Biochemist: The target is a putative 2Fe-2S ferredoxin from Sphingomonadales: MPKVTYRPVNGDAITVDAFPDMTLMEIALCNDIPGIVGLCGGICSCATCHVYIDDAWVARLPQPTGEERDMVDGLDNARPTSRLGCQVTVTDALDGLVVEVAEEA

The starting nanobody, numbered sequentially along its chain, is: QVQLVESGGGLVQAEGSLRLSCLVSGDYGSIIAMGWYRQAPGKQREFVARILNTGILRYADSVRGRFTISKDNSKKTLYLQMGSLQPEDTAVYYCRLMAEGDYWGQGTQVTVSS

The predicted pose of the binder on its target:
């Protein structure tokens, strides 16, 4: 099972085992990760699952769609590494993925 | 022994409907998520729909608005209501249980004719 590490805004990093083909948001919700809310249920209409992908991993992820980029671009705390967690599917190839949970803007 | 048994597949005309069932039995522990996947000939298995233990639902874009996932805990059964079926929906449909283990059914064939 791939492992994912979440770094919350406050508190220690949390590493969890994930079932392949779940999104970062789904994994976070099932594991009660602080700061991931998912108000829209993952349909890319809100930013309550905003994360920053660790620099070591950014190049390994598929590029975001235009819809995701538009949503992220509207956030005051966006970074080049920003993704919406509902749009990132975790596979066995992403075992060891590290993300920082973004502060609500 | 955990078993997932899909049923309800078959041949249907385009624009038709089917309801798939997945009966779950055995000692699987606490459920994290349940879902449906499908595999068309010559293609990789793809995600169709998922329901988390939190109650949150997710659908593949290609089926959103046409398919509905649901479960009946008293019957230990996961459902997929498929509407507005198109030939592109032709595939073997698999039930998946994500619990203490990762379990898959044997699949049920859905064939949509034009």
């Amino acid at each position: 099972m791939p492992k994912v590490t979440y770094r919350p805004v406050n508190g220690d990093a949390i590493t969890v085992d994930a079932f392949p083909d779940m999104t970062l948001m789904e994994i976070a919700l099932c594991n009660d990760i602080p700061g991931i809310v998912g108000l829209c249920g993952g349909i890319c209409s809100c930013a309550t699952c905003h994360v920053y992908i660790d620099d070591a991993w950014v190049a390994r992820l598929p590029q975001p769609t235009g819809e995701e980029r538009d949503m992220v671009d509207g956030l005051d705390n966006a970074r080049p590494t920003s993704r919406l967690g509902c749009q990132v599917t975790v596979t066995d190839a992403l075992d060891g993925l590290v993300v920082e949970v973004a502060e609500e803007a | 022994q955990v078993q997932l048994v899909e049923s309800g597949g078959g041949l249907v005309q385009a624009e038709g409907s089917l309801r798939l069932s997945c009966l779950v039995s055995g000692d699987y522990g606490s459920i994290i998520a349940m879902g449906w996947y499908r595999q068309a000939p010559g293609k990789q298995r793809e995600f169709v729909a998922r329901i988390l233990n939190t109650g949150i639902l997710r659908y593949a874009d290609s089926v959103r608005g046409r398919f509905t996932i649901s479960k009946d805990n008293s019957k230990k059964t996961l459902y997929l209501q498929m509407g507005s079926l198109q030939p592109e929906d032709t595939a073997v449909y698999y039930c998946r249980l994500m619990a203490e283990g990762d379990y898959w059914g044997q699949g049920t064939q859905v064939t949509v004719s034009s």

Structural biologist: All the structures and binding outcomes here are computed predictions, not measurements.

Biochemist: What does R58N/M98S do to the nanobody?

Structural biologist: Predicted binding is greatly reduced. In the start, CDR2 Arg58 lies against target Thr23 and forms a salt bridge with Glu26, while CDR3 Met98 rests on target Phe19 and Met22. The variant has no reliable placement, and the two edits' effects cannot be separated.

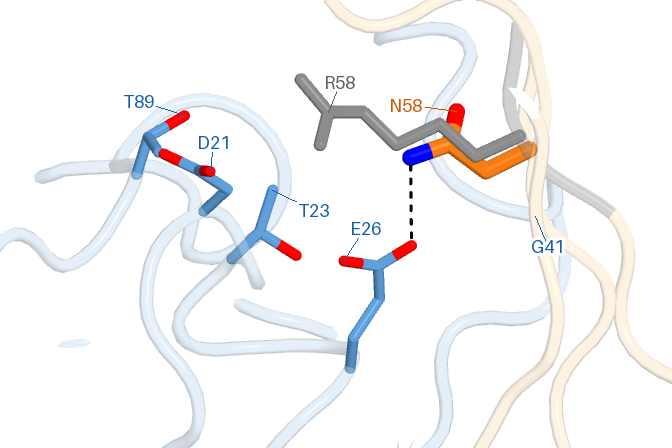
R58N, with the old side chain gray, the new one orange, and target residues including Asp21, Thr23 and Glu26 blue. Each close-up shows one of several predicted models, with close polar atoms joined by dashes; the text follows the consensus of the predictions, so the two can differ.

Biochemist: And M98I alone?

Structural biologist: The modelled interface deteriorates sharply, leaving no convincing complex. Isoleucine is still hydrophobic, but it is shorter and branches near the backbone, so it may not fit against target Phe19 and Met22 as flexible methionine does.

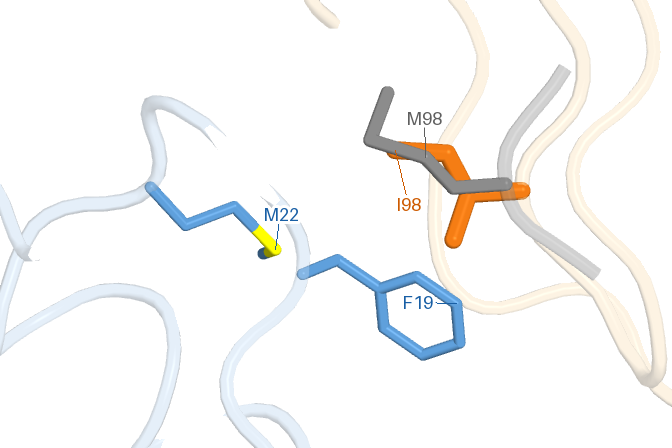
M98I beside target Phe19 and Met22.

Biochemist: How does A33S/A99L fare?

Structural biologist: The predicted effect is strongly negative. CDR1 Ala33 only grazes target Met22, as CDR3 Ala99 does target Phe19. Added polarity at one or bulk at the other could be responsible, but the variant's pose is too uncertain to tell.

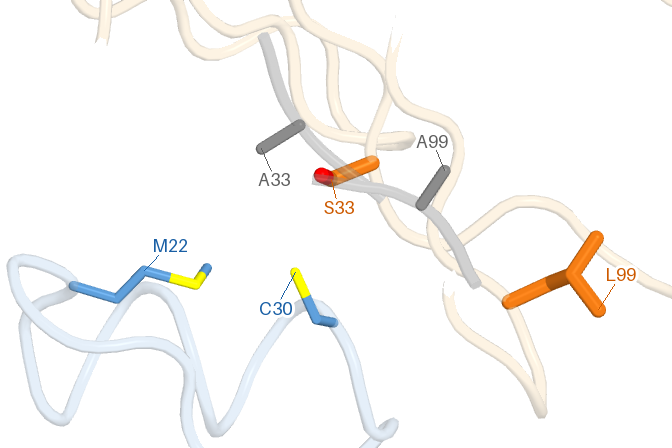
A33S/A99L with target Met22 and Cys30.

Biochemist: What about M98E?

Structural biologist: Predicted binding is far lower, with no dependable pose. Glutamate is unbranched like methionine, but burying its charge against target Phe19 and Met22 is probably costly.

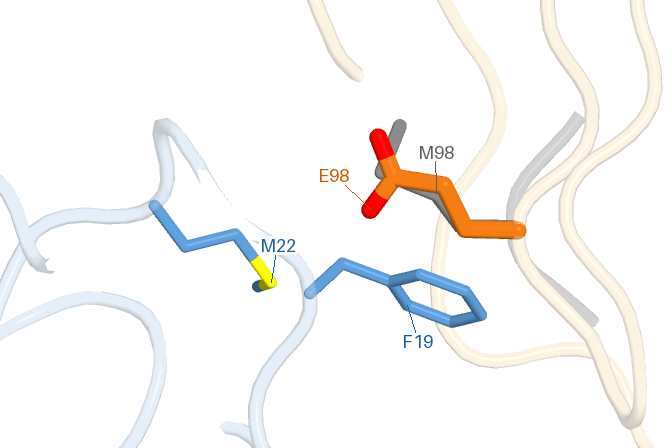
M98E beside target Phe19 and Met22.

Biochemist: What happens with I32V/N53K?

Structural biologist: The modelled interface improves, and this becomes the running best. In CDR1, the smaller Val32 keeps isoleucine's contacts with target Phe19 and Cys30. In CDR2, Asn53 hardly reaches target Cys30, whereas the longer Lys53 lies against it and hydrogen-bonds to its backbone. That reach may help, though neither edit is tested alone here.

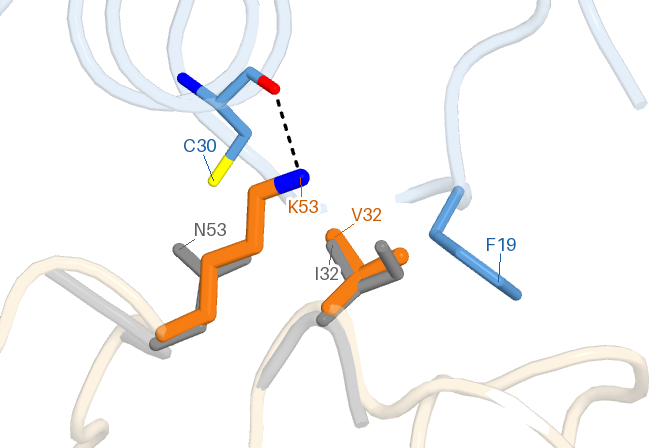
I32V/N53K with target Phe19 and Cys30.

Biochemist: And A99V on that design?

Structural biologist: Predicted binding is reduced, so Ala99 stays. Both side chains merely brush target Phe19, and the contacts do not explain the loss.

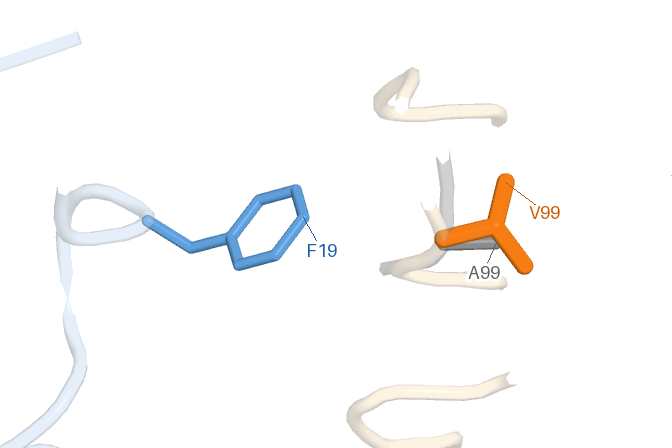
A99V near target Phe19.

Biochemist: What does L57A do?

Structural biologist: Predicted binding is essentially unchanged. Leucine and alanine at this CDR2 position both have only marginal contact with target Gly41, suggesting that the side chain contributes little. The running best keeps Leu57.

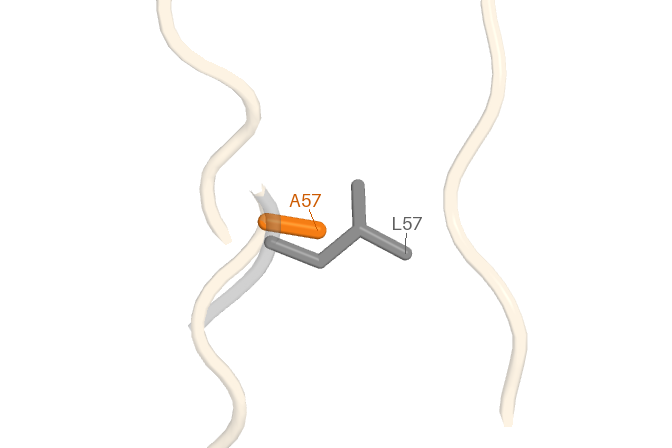
A close view of L57A.

Biochemist: How about R58N/E100D?

Structural biologist: The predicted effect is positive, and both edits carry forward. Before the change, binder Arg58 hydrogen-bonds to the backbone of target Gly42. The shorter, neutral Asn58 instead sits against target Glu26 and hydrogen-bonds to it, while binder Arg50 loses its packing there. An amide plausibly suits that acidic neighbour. CDR3 position 100 has no lasting target contact as either residue, but an indirect contribution remains possible.

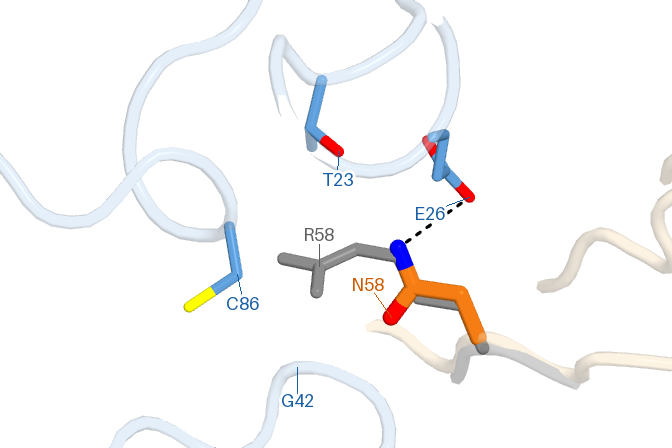
R58N among target Thr23, Glu26 and Gly42.

Biochemist: What comes of A33I/R96L?

Structural biologist: The modelled interface deteriorates severely, and the binder cannot be placed with confidence. CDR3 Arg96 donates a hydrogen bond to the backbone of target Pro20, which leucine's side chain cannot do. Isoleucine also adds bulk where binder Ala33 skims target Met22. Either could matter.

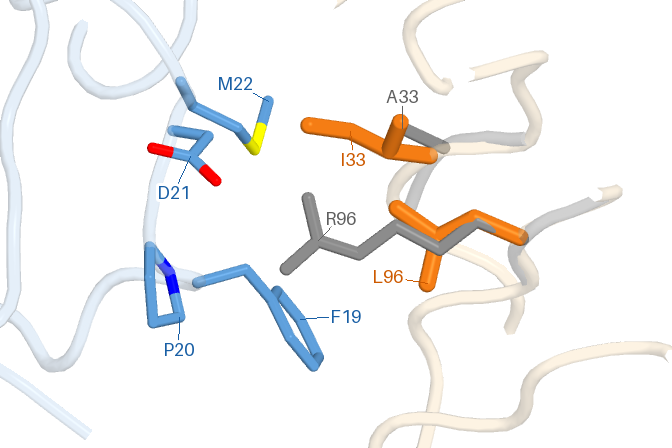
A33I/R96L laid onto the earlier design's pose, with target Phe19, Pro20, Asp21 and Met22.

Biochemist: And D102W?

Structural biologist: Predicted binding is much reduced. CDR3 Asp102 rests against target Phe19, and the tryptophan variant yields no trustworthy pose. Although Phe19 is aromatic, there may be no room for a large ring beside it.

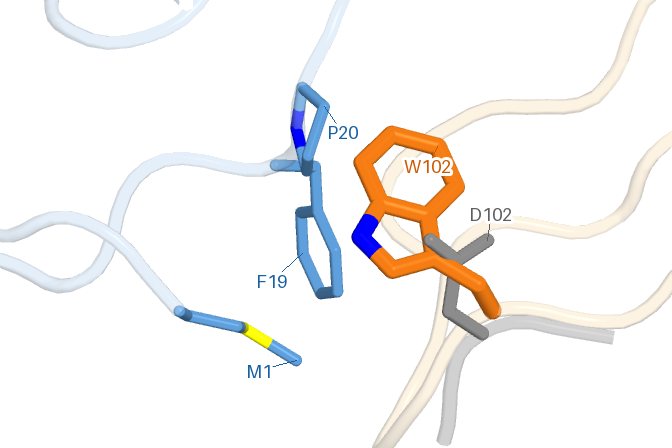
D102W with target Met1, Phe19 and Pro20.

Biochemist: What does N58R/R96Y give?

Structural biologist: A strongly negative predicted effect. Binder Arg58 replaces asparagine's hydrogen bond to target Glu26 with a salt bridge, also contacting Thr23 and bonding to the Asp21 backbone. Binder Tyr96 leans on target Phe19 but lacks arginine's bond to Pro20.

Elsewhere, framework Tyr37 picks up target Phe19 and Pro20, including a backbone hydrogen bond to the latter. Binder Val32 loses target Phe19, while Leu52 loses its packing and Lys53 its hydrogen bond with target Cys30. The binder appears to shift, gaining contacts that do not compensate for those lost.

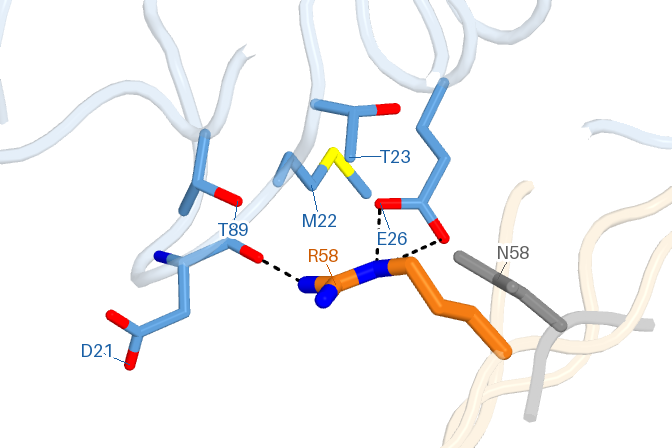
N58R among target Asp21, Thr23 and Glu26.

Biochemist: What about I56F?

Structural biologist: Predicted binding is improved, making this the running best. CDR2 Ile56 scarcely meets target Leu29, whereas Phe56 settles against target Met25, Leu29 and Gly41. Its broad ring seems to cover a hydrophobic patch between helix and loop that isoleucine cannot span.

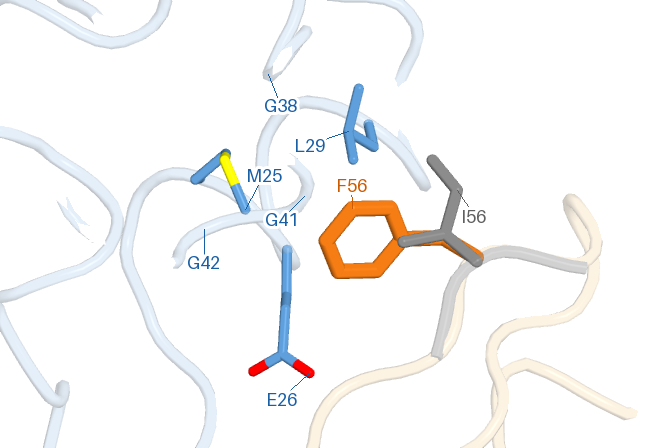
I56F with target Met25, Leu29 and Gly41.

Biochemist: How does V32I/A99L compare?

Structural biologist: The modelled interface deteriorates. Binder position 32 still contacts target Phe19 and Cys30, position 99 still only grazes Phe19, and binder Tyr37 gains packing against target Asp21. These contacts offer no clear explanation. The A99V result suggests that extra bulk at 99 is unfavorable, but V32I may contribute too.

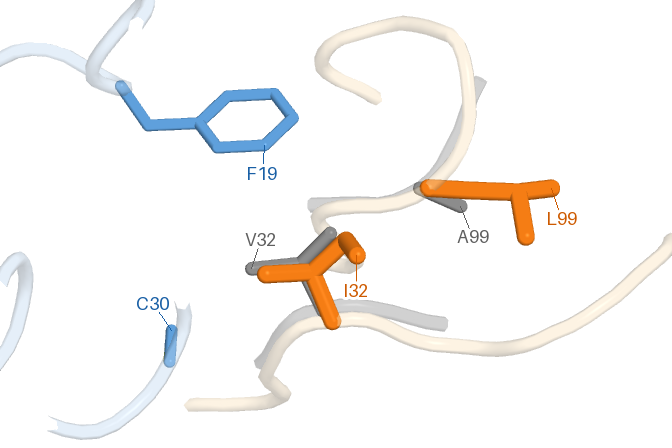
V32I/A99L with target Phe19 and Cys30.

Biochemist: And K53H?

Structural biologist: The predicted effect is about neutral, and Lys53 stays. Histidine keeps the packing against target Cys30 without the backbone hydrogen bond, which suggests that this bond is dispensable.

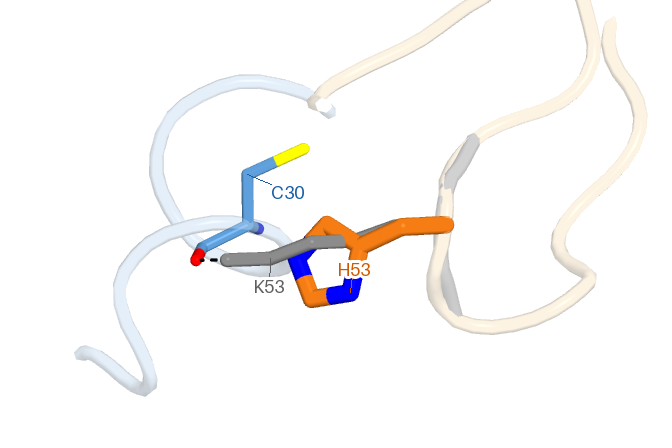
K53H beside target Cys30.

Biochemist: What happens with G101F/D102F?

Structural biologist: Predicted binding is sharply reduced, and no reliable complex emerges. In the running best, Gly101 brushes target Phe19 and Asp102 sits against it. Two rings may crowd this spot, consistent with D102W, and losing glycine may also reshape CDR3.

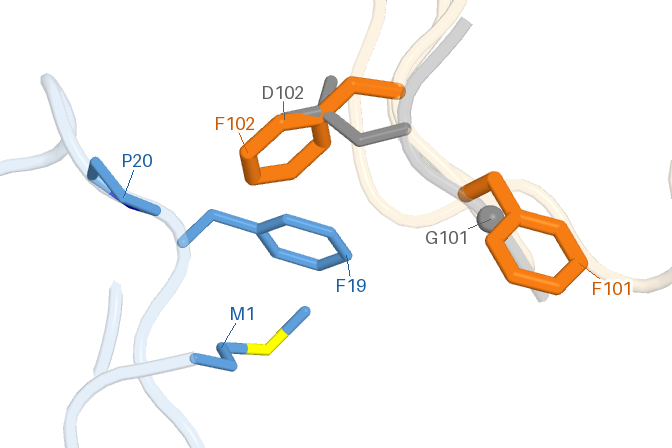
G101F/D102F with target Met1, Phe19 and Pro20.

Biochemist: How about L57V/R96K?

Structural biologist: The modelled interface deteriorates greatly. Binder position 57 keeps its faint contact with target Gly41, and Arg50 regains packing against target Glu26. Lys96 retains the positive charge but loses the hydrogen bond to target Pro20, hardly reaching it. Since L57A is tolerated, losing arginine's longer reach and guanidinium group is the likelier cause, though R96K is not isolated.

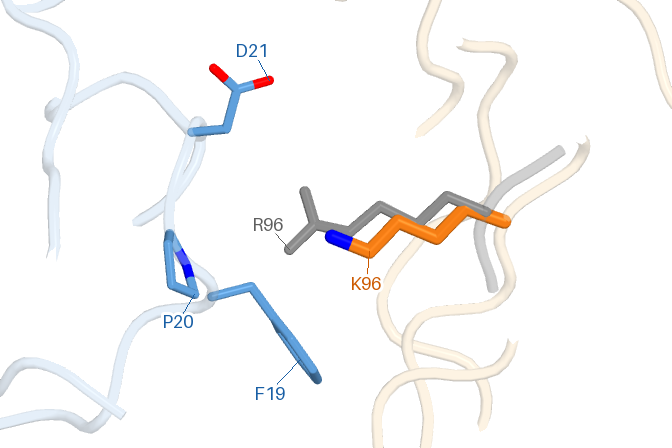
R96K near target Phe19, Pro20 and Asp21.

Biochemist: What does L52K do?

Structural biologist: Its predicted effect is strongly negative. CDR2 Leu52 nestles against the target's helical Glu26, Leu29 and Cys30, while the lysine variant has no well-defined pose. Despite the nearby glutamate, this site probably needs a nonpolar side chain.

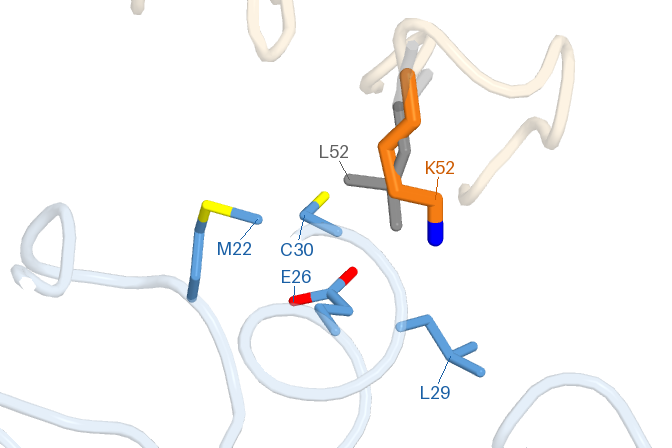
L52K among target Met22, Glu26, Leu29 and Cys30.

Biochemist: Which design is best overall?

Structural biologist: The one carrying I32V/N53K/I56F/R58N/E100D. Its predicted binding is greatly improved over the start, and its interface is modelled with confidence. Its sequence is: QVQLVESGGGLVQAEGSLRLSCLVSGDYGSIVAMGWYRQAPGKQREFVARILKTGFLNYADSVRGRFTISKDNSKKTLYLQMGSLQPEDTAVYYCRLMADGDYWGQGTQVTVSS

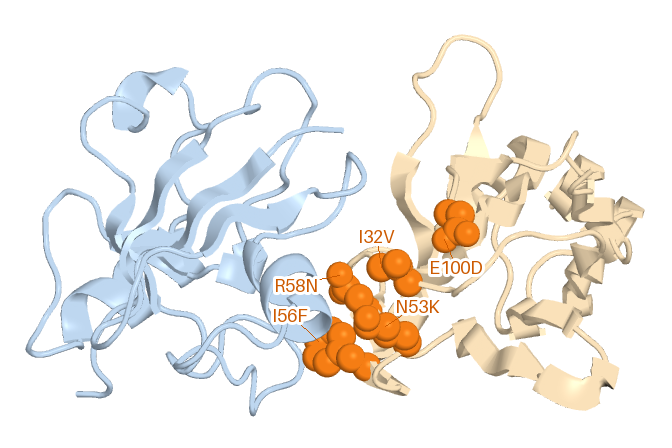
The final complex, with the target pale blue, the binder pale orange and side chains that differ from the start as orange spheres.

Biochemist: What does this target want from a binder?

Structural biologist: The predictions favor well-fitted hydrophobic side chains on two neighbouring patches. Flexible binder Met98 covers target Phe19 and Met22, and compact Val32 spans target Phe19 and Cys30. Along the target helix, binder Leu52 meets Glu26, Leu29 and Cys30, while an aromatic ring at binder position 56 reaches Met25, Leu29 and the loop residue Gly41.

They also favor specific polar partners: binder Arg96 for the target Pro20 backbone, Arg50 for salt bridges with target Asp21 and Glu26, Tyr37 for target Asp21, and Asn58, introduced with Asp100, for target Glu26. Framework Arg64 also contacts target Ile43, though no edit tests it, Tyr37 or Arg50. Binder position 53 accepts lysine or histidine, and 57 tolerates alanine.

The predictions argue against lysine at 52, branching or charge at 98, larger residues at 99 and aromatic rings at 102. They also favor keeping Ala33 and Arg96, although that evidence comes only from paired edits.